Mutating a minibinder against a Streptomycetaceae DUF3168 protein

The target was a DUF3168 domain-containing protein from Streptomycetaceae, or possibly one domain of it.

Target sequence: MRDLASLDAELLVVDWLSNHEELTGVLGGKGRIGARNAPPYPRIRITQIPGGAAAGWRWLGTFHIQVEALGDLDRSTARPALHLAFSTAVKALHELTVRPALPGQPVVTAVQALSTGGWLPEPTGQGRYLGVVALTAHPAAG

Starting binder sequence: SDEEQEKVKDLIVWLERFLEILEHAEGEDEEYREAAKKHVRLALKVIKKQIKQYYPYMTDEQKERVKELLAKIEELLNQ

In silico complex, binder last:
């Protein structure tokens, strides 16, 4: 399946962030990371931008993750709180490079924040910090 | 094939998202507009590599849609 690498990248990131104690503490709970813009807030939305240098599943190259810190729909989540959530998510992603290799999982060897994030509220006025992180990963270690 | 077509459709959806971001940003202040352009430029560089790879799998209609979207996006990025 030619697109397993892109699905695996989002799943890898969501699973990692969902188990990151500092990030889940900043967000106020564990159920606050995923691919959807849905309560509860604040939350981190993770989506993979199509493209990159990956050569399919066997070689899990570099893939690009759009990272969004999203606030309440009633606009009650403050900008500094979303900046902290975004920055903490990016910090948590960098820690993937120092985790021990696990059997059957891709090895993330590099993480680069391609932007420092921008304050770009949704058209509805919902608070949002938005940025892109590049992850380089290689096939699972045997 | 079905897998290539799903990828092509995803690429078009992303291009439509980029255009919507930029069109909305025209009604916002300069700080918002510049941040939106910076984000779209960066993300577009990534997606353009995939567009080139999947171009042979696009129908004529899909190719025309991609060309139209890219032209509109580039116009807004260069304002």
């Amino acid at each position: 399946m030619r697109d397993l690498a892109s699905l695996d990248a989002e799943l890898l990131v969501v699973d990692w962030l969902s188990n990151h104690e500092e990030l889940t503490g900043v967000l106020g709970g564990k159920g606050r990371i995923g691919a959807r813009n849905a309560p509860p807030y604040p939350r981190i939305r993770i989506t993979q931008i199509p493209g990159g240098a990956a050569a399919g599943w066997r070689w899990l190259g570099t893939f690009h993750i759009q990272v969004e810190a999203l606030g309440d729909l009633d606009r009650s989540t403050a900008r500094p709180a979303l900046h902290l959530a975004f920055s903490t998510a990016v910090k948590a992603l960098h820690e993937l490079t120092v985790r021990p290799a696990l059997p059957g999982q891709p090895v993330v060897t590099a993480v680069q924040a391609l932007s420092t994030g921008g304050w770009l509220p949704e058209p509805t006025g919902q608070g949002r910090y938005l940025g892109v992180v590049a992850l380089t990963a290689h096939p699972a270690a045997g | 094939s079905d897998e290539e077509q799903e990828k092509v459709k995803d690429l078009i959806v992303w291009l439509e998202r980029f255009l919507e971001i930029l069109e909305h940003a025209e009604g916002e202040d300069e700080e918002y507009r510049e941040a939106a352009k910076k984000h779209v430029r960066l993300a577009l560089k990534v997606i353009k590599k995939q567009i080139k790879q999947y171009y042979p799998y696009m129908t004529d209609e899909q190719k025309e849609r991609v060309k139209e979207l890219l032209a509109k996006i580039e116009e807004l990025l260069n304002q």

Every structure and outcome described here was predicted by computer, and none was measured.

The first mutant combined E3Y and Y32G, and it scored far below the starting design. Binder E3, on the first helix, had only grazed the target's M1 and R2. Y32, on the second helix, had rested against target L120 and P121 and hydrogen-bonded to the P121 backbone. Glycine can do neither and tends to loosen a helix, but the mutant had no reliable pose, and the two mutations could not be judged separately.

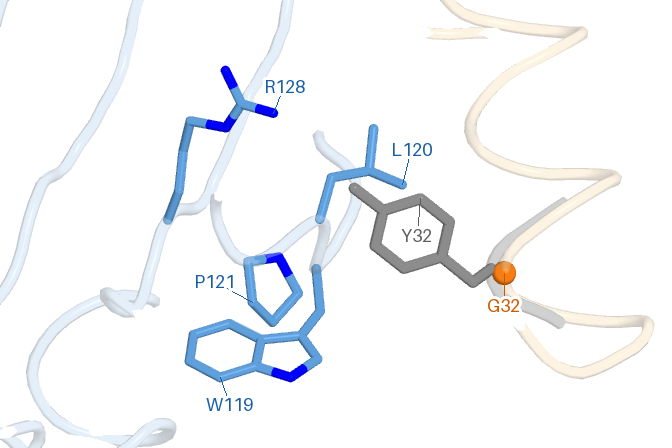
Y32G laid onto the earlier design's pose near target W119, L120, P121 and R128, with the old side chain gray, the new one orange and target residues blue. Only one of the repeated predictions is pictured each time, with dashes for its possible hydrogen bonds; the text goes by what most predictions agree on, which may be fewer bonds.

H39W with I47V was predicted to destabilize the complex severely. On the binder's second helix, H39 had hydrogen-bonded to target Q66 and lain against L130 and G131, while I47 had touched target P50. The mutant could not be placed with confidence. A bulky tryptophan may not fit where histidine made its polar contact, although the smaller valine could also have contributed.

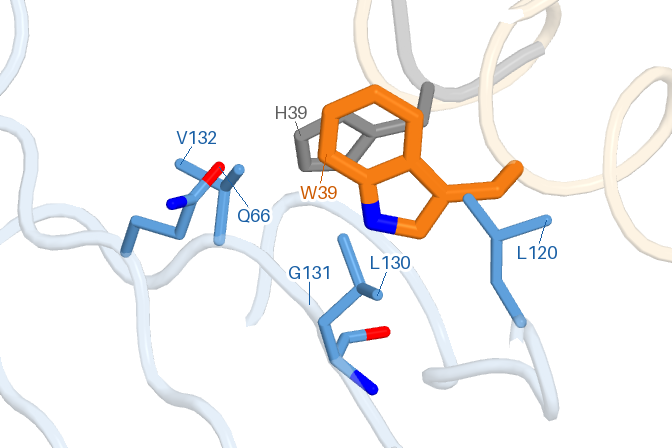
H39W with target Q66, L120, L130, G131 and V132.

Pairing W14F with Y32M gave a mutant that came out far behind in the prediction. W14, on the binder's first helix, had spread across target T47, Q48, I49, P50 and Q66. Phenylalanine offers a smaller ring there, and methionine lacks both the ring and the hydroxyl of Y32. Either loss could have mattered, and no dependable pose emerged to distinguish them.

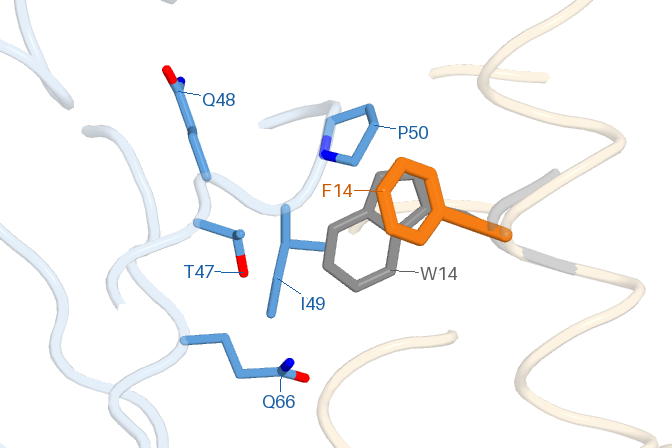
W14F laid onto the earlier design's pose, beside target T47, Q48, I49, P50 and Q66.

E3M alone scored far below the starting design and also lacked a reliable pose. The glutamate's faint contact with target M1 and R2 does not explain so large an effect. The result did show that changing binder position 3 could be enough, so the earlier drop could not simply be blamed on Y32G.

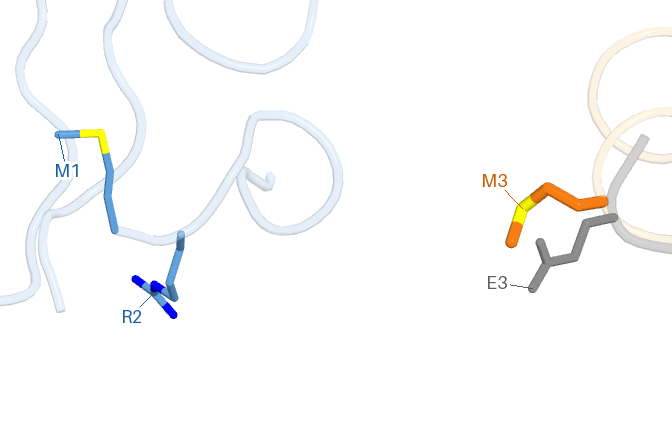
E3M near target M1 and R2.

The W14A mutant was predicted to bind much more weakly. Alanine removed the whole indole ring that had covered target T47 through P50 and Q66, and no convincing pose remained. As a single mutation, it suggested that this broad, mostly nonpolar side chain helped anchor the binder's first helix.

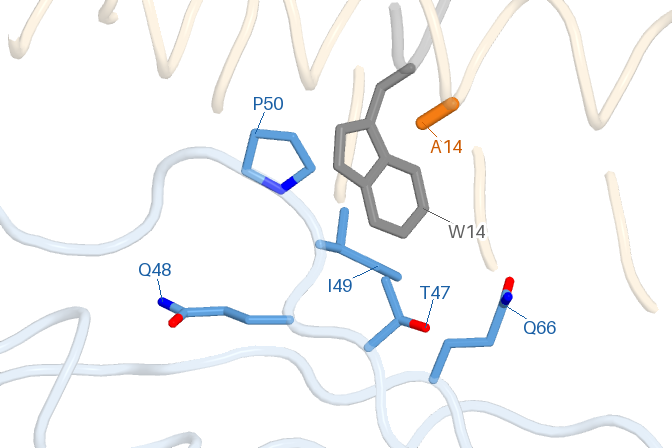
W14A with target T47, Q48, I49, P50 and Q66.

V46I scored far above the starting design and became the running best. At this position on the binder's second helix, valine and isoleucine both touched target I49, G51 and H64. With the partners unchanged, the likely explanation was a closer fit: isoleucine keeps valine's branched, hydrophobic character and adds one carbon to fill more of the space.

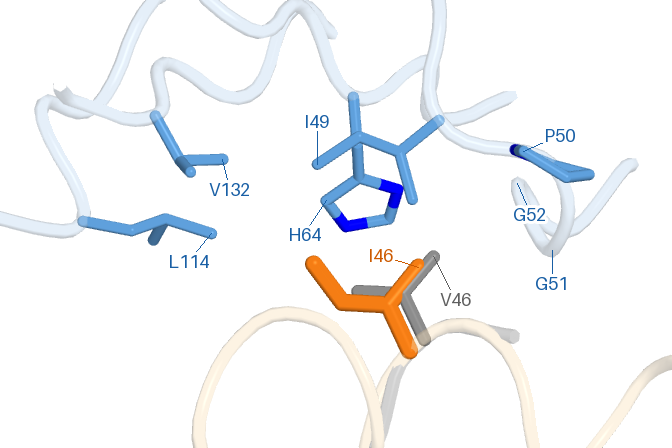
V46I among target I49, P50, G51, G52, H64, L114 and V132.

Added to that design, A35E was predicted to stabilize the complex, and it was carried forward. Alanine, on the binder's second helix, had reached only target L120, whereas glutamate lay against G118 as well. No salt bridge appeared, so the benefit may have come from a longer side chain resting along this target loop.

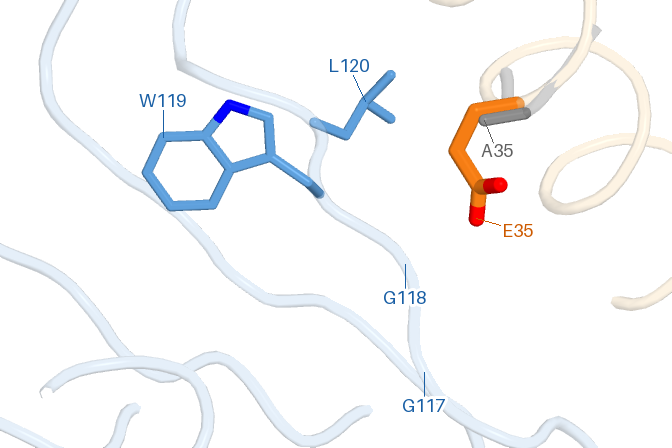
A35E beside target G117, G118, W119 and L120.

I21L together with L42V came out ahead in the prediction, and both joined the running best. On the binder's first helix, I21 had made no lasting contact with the target, and leucine just brushed R128. On the second, valine kept the old leucine's hydrophobic contacts with target L114 and V132. Binder E35 meanwhile slipped away from target G118. These small changes did not clearly account for the gain, and neither mutation could be credited alone.

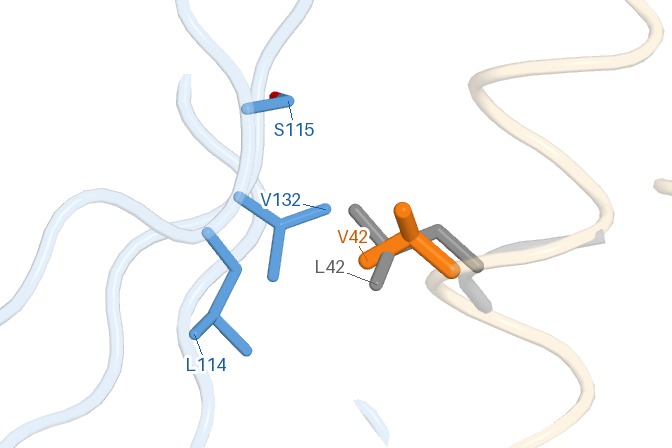
L42V with target L114, S115 and V132.

With I46E, the design scored far below the running best. Glutamate still touched target G51 and H64 but lost I49, and a new contact between binder H39 and target G131 did not compensate. The probable cost was twofold: less hydrophobic packing, and a negative charge placed where it would have to give up some of its surrounding water.

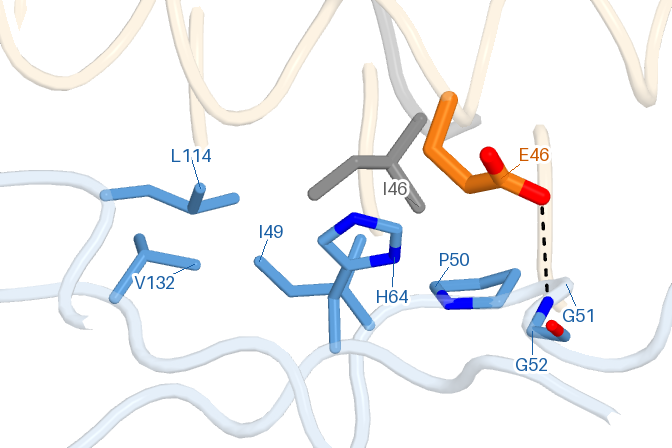
I46E among target I49, P50, G51, G52, H64, L114 and V132.

The mutant carrying K38R and A43H, both on the second helix, was predicted to bind far more weakly. Arginine hydrogen-bonded to the backbone of target G117, where lysine had had no regular partner. Histidine pressed against target I49 and V132, where alanine had only skimmed I49. But the binder shifted, separating its H39 from target Q66, its I47 from target I49 and its Q50 from target P50. The new contacts apparently came at the expense of established ones, though which mutation drove the shift was unclear.

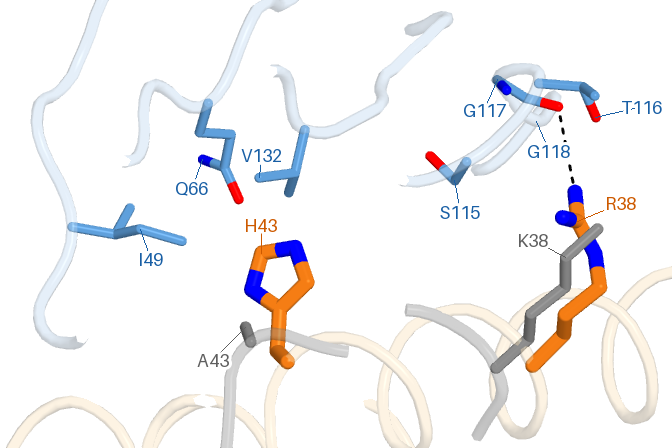
A43H and K38R with target I49, Q66, S115, T116, G117, G118 and V132.

L11I scored level with the running best and was not kept. By this stage L11, on the binder's first helix, made only glancing contact with target P50, and isoleucine did the same. Binder D10 also picked up a contact with that proline. Exchanging two similarly sized hydrophobic residues at the fringe of the interface seemed to matter little.

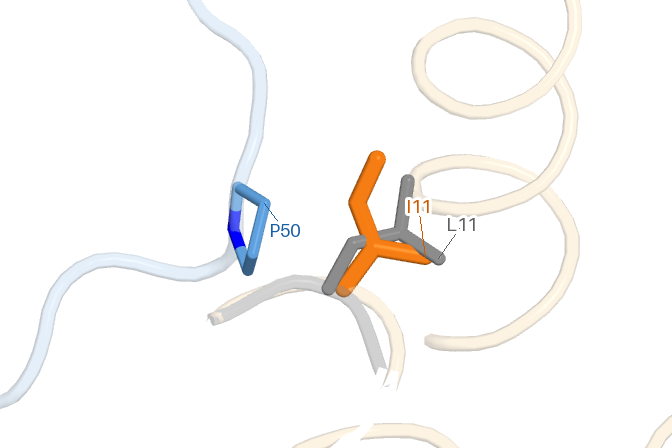
L11I next to target P50.

H24L and K49N together came out behind in the prediction. Leucine took over histidine's contact between the binder's first helix and target P123, while neither lysine nor asparagine at binder position 49 held on to the target. Binder E31 even gained a salt bridge with target R79. The contacts did not explain the decline, although a flat ring may suit the proline better, and asparagine generally supports a helix less well than lysine.

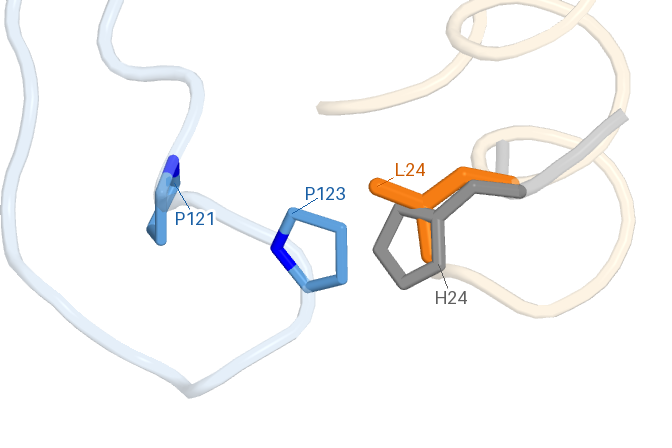
H24L near target P121 and P123.

Combining H24Y with I46A was predicted to destabilize the complex. Tyrosine stayed against target P123, as histidine had. Alanine kept only target G51, giving up I49 and H64, and binder I47 lost touch with target I49 too. Underfilling the space at position 46 was the more plausible cause, though the tyrosine's effect was not isolated.

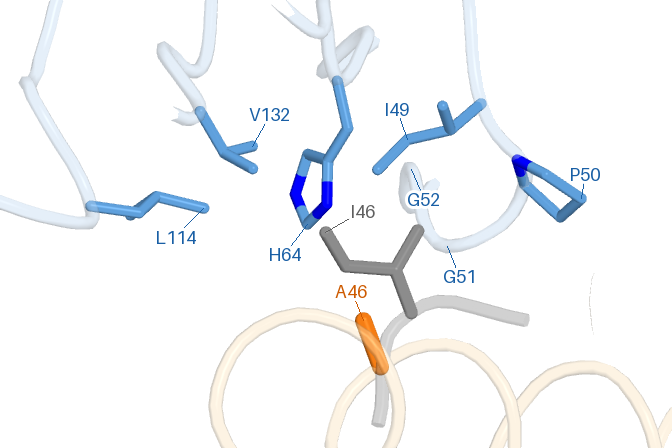
I46A among target I49, P50, G51, G52, H64, L114 and V132.

W14Q with Q50E fell far below the running best in score. Tryptophan had covered target T47, I49, P50 and Q66, but glutamine reached only P50. On the binder's second helix, Q50E added a charge while preserving contact with target P50 and G51. The shrunken footprint at position 14 agreed with the W14A result, although the charge may have carried its own cost.

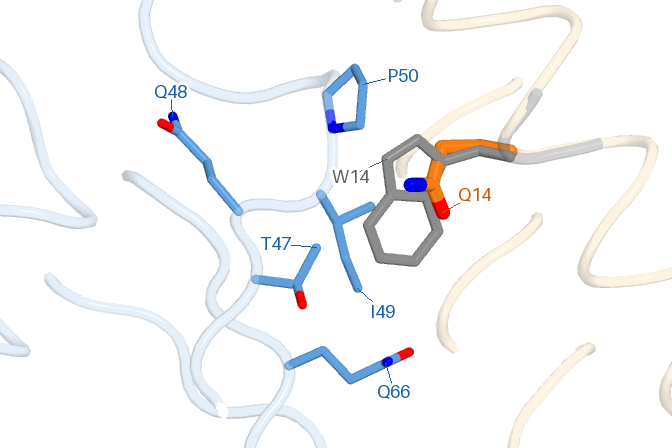
W14Q with target T47, Q48, I49, P50 and Q66.

The prediction put the E35N and I46K mutant behind the running best. Asparagine kept glutamate's contact with target L120 and added a hydrogen bond to the W119 backbone, and binder E31 formed a salt bridge with target R79. Lysine touched target G51 and H64 but, like glutamate and alanine before it, missed I49. The added polar contacts may have been too little to offset the loss of isoleucine, though the two mutations could not be disentangled.

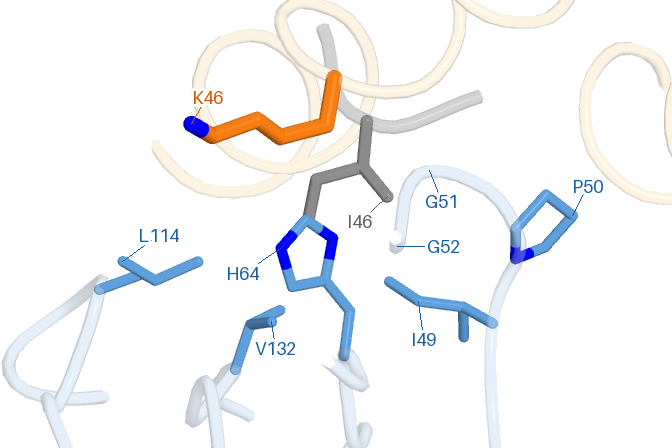
I46K among target I49, P50, G51, G52, H64, L114 and V132.

A43I left predicted binding about the same and was not adopted. Isoleucine settled against target I49 and V132, going beyond alanine's light touch on I49. Elsewhere, binder L21 and A36 gained contact with target L120, and binder E35 regained target G118. However, binder V42 lost target L114 and binder I46 lost target G51. The extra bulk appeared to redistribute the packing without improving it overall.

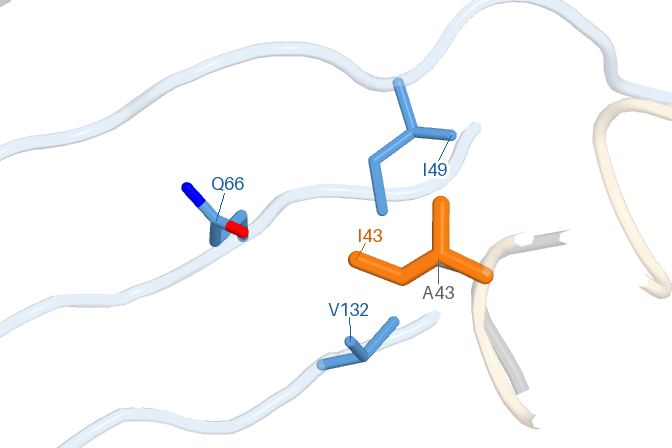
A43I with target I49, Q66 and V132.

The combination of I47V and Q50S was predicted to bind more tightly and became the running best. Both second-helix side chains shrank and kept their contact with target P50, with valine giving up target I49 and serine giving up target G51. Smaller residues may have let the helix sit more comfortably against this loop, but the lost contacts did not themselves explain the gain, and neither mutation was tested alone. The presence of I47V here also made H39W the likelier culprit in their earlier pairing.

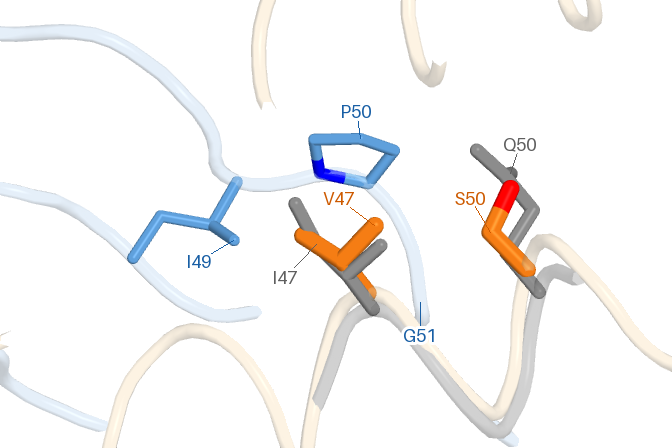
I47V and Q50S beside target I49, P50 and G51.

H24F with K49L scored about even with the running best, which stayed unchanged. Phenylalanine preserved histidine's contact with target P123, consistent with a flat ring being acceptable there. Binder K49 had by now come to rest on target G51, whereas leucine only grazed G51 and G52. Making both positions more hydrophobic brought no net predicted benefit.

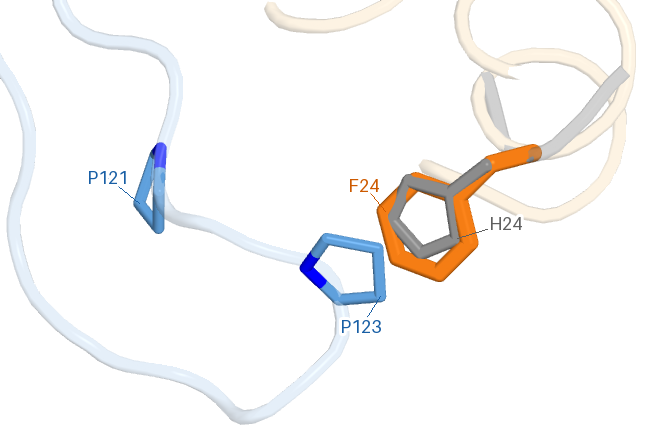
H24F near target P121 and P123.

E35D paired with S50F was predicted to bind more weakly. The shorter aspartate kept target L120 but lost G118, which glutamate touched in the running best. Phenylalanine reached target G51 in addition to serine's partner, P50. Less reach at binder position 35 or too much bulk at position 50 would each fit the earlier results, and the pair did not distinguish them.

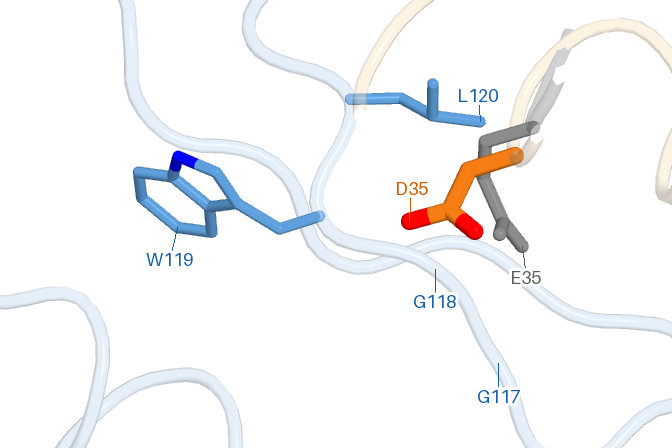
E35D beside target G117, G118, W119 and L120.

The best design overall carried I21L, A35E, L42V, V46I, I47V and Q50S. It scored far above the starting design, and its interface was predicted with confidence.

Final binder sequence: SDEEQEKVKDLIVWLERFLELLEHAEGEDEEYREEAKKHVRVALKIVKKSIKQYYPYMTDEQKERVKELLAKIEELLNQ

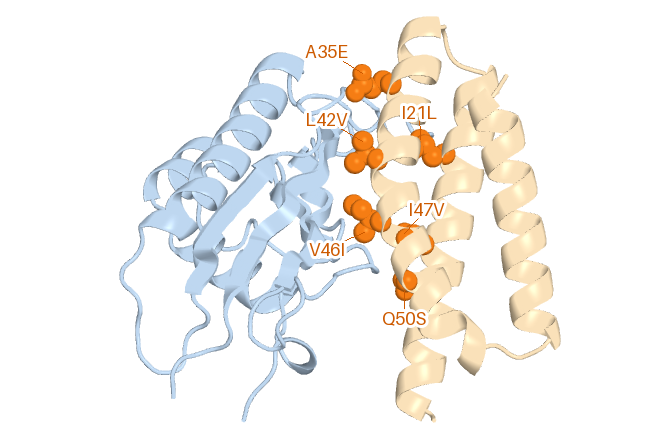
The final complex, with the target pale blue, the binder pale orange and the side chains that differ from the start shown as orange spheres.

For this target, the predictions favored a binder that covers the region around target I49 and P50 with well-fitted nonpolar side chains. The clearest preferences were tryptophan at binder position 14, spanning target T47, I49, P50 and Q66, and isoleucine at position 46, against target I49, G51 and H64. Nearby, they favored modest sizes, though only in paired mutations: binder V42 against target L114 and V132, and binder V47 and S50 against target P50.

Across the rest of the interface, glutamate was preferred to alanine at binder position 35, along target G118 and L120. The best design also retained H39, hydrogen-bonded to target Q66; Y32, against target L120 and P121 and bonded to the latter's backbone; and H24, against target P123. These three were never changed alone, so their individual importance was less certain.

The predictions argued against shrinking binder W14 and against a small or charged residue at position 46. More tentatively, they discouraged bulk at positions 39 and 50, histidine at 43 alongside arginine at 38, and replacing E3. Extra hydrogen bonds and salt bridges did not rescue mutants that had lost packing around target I49.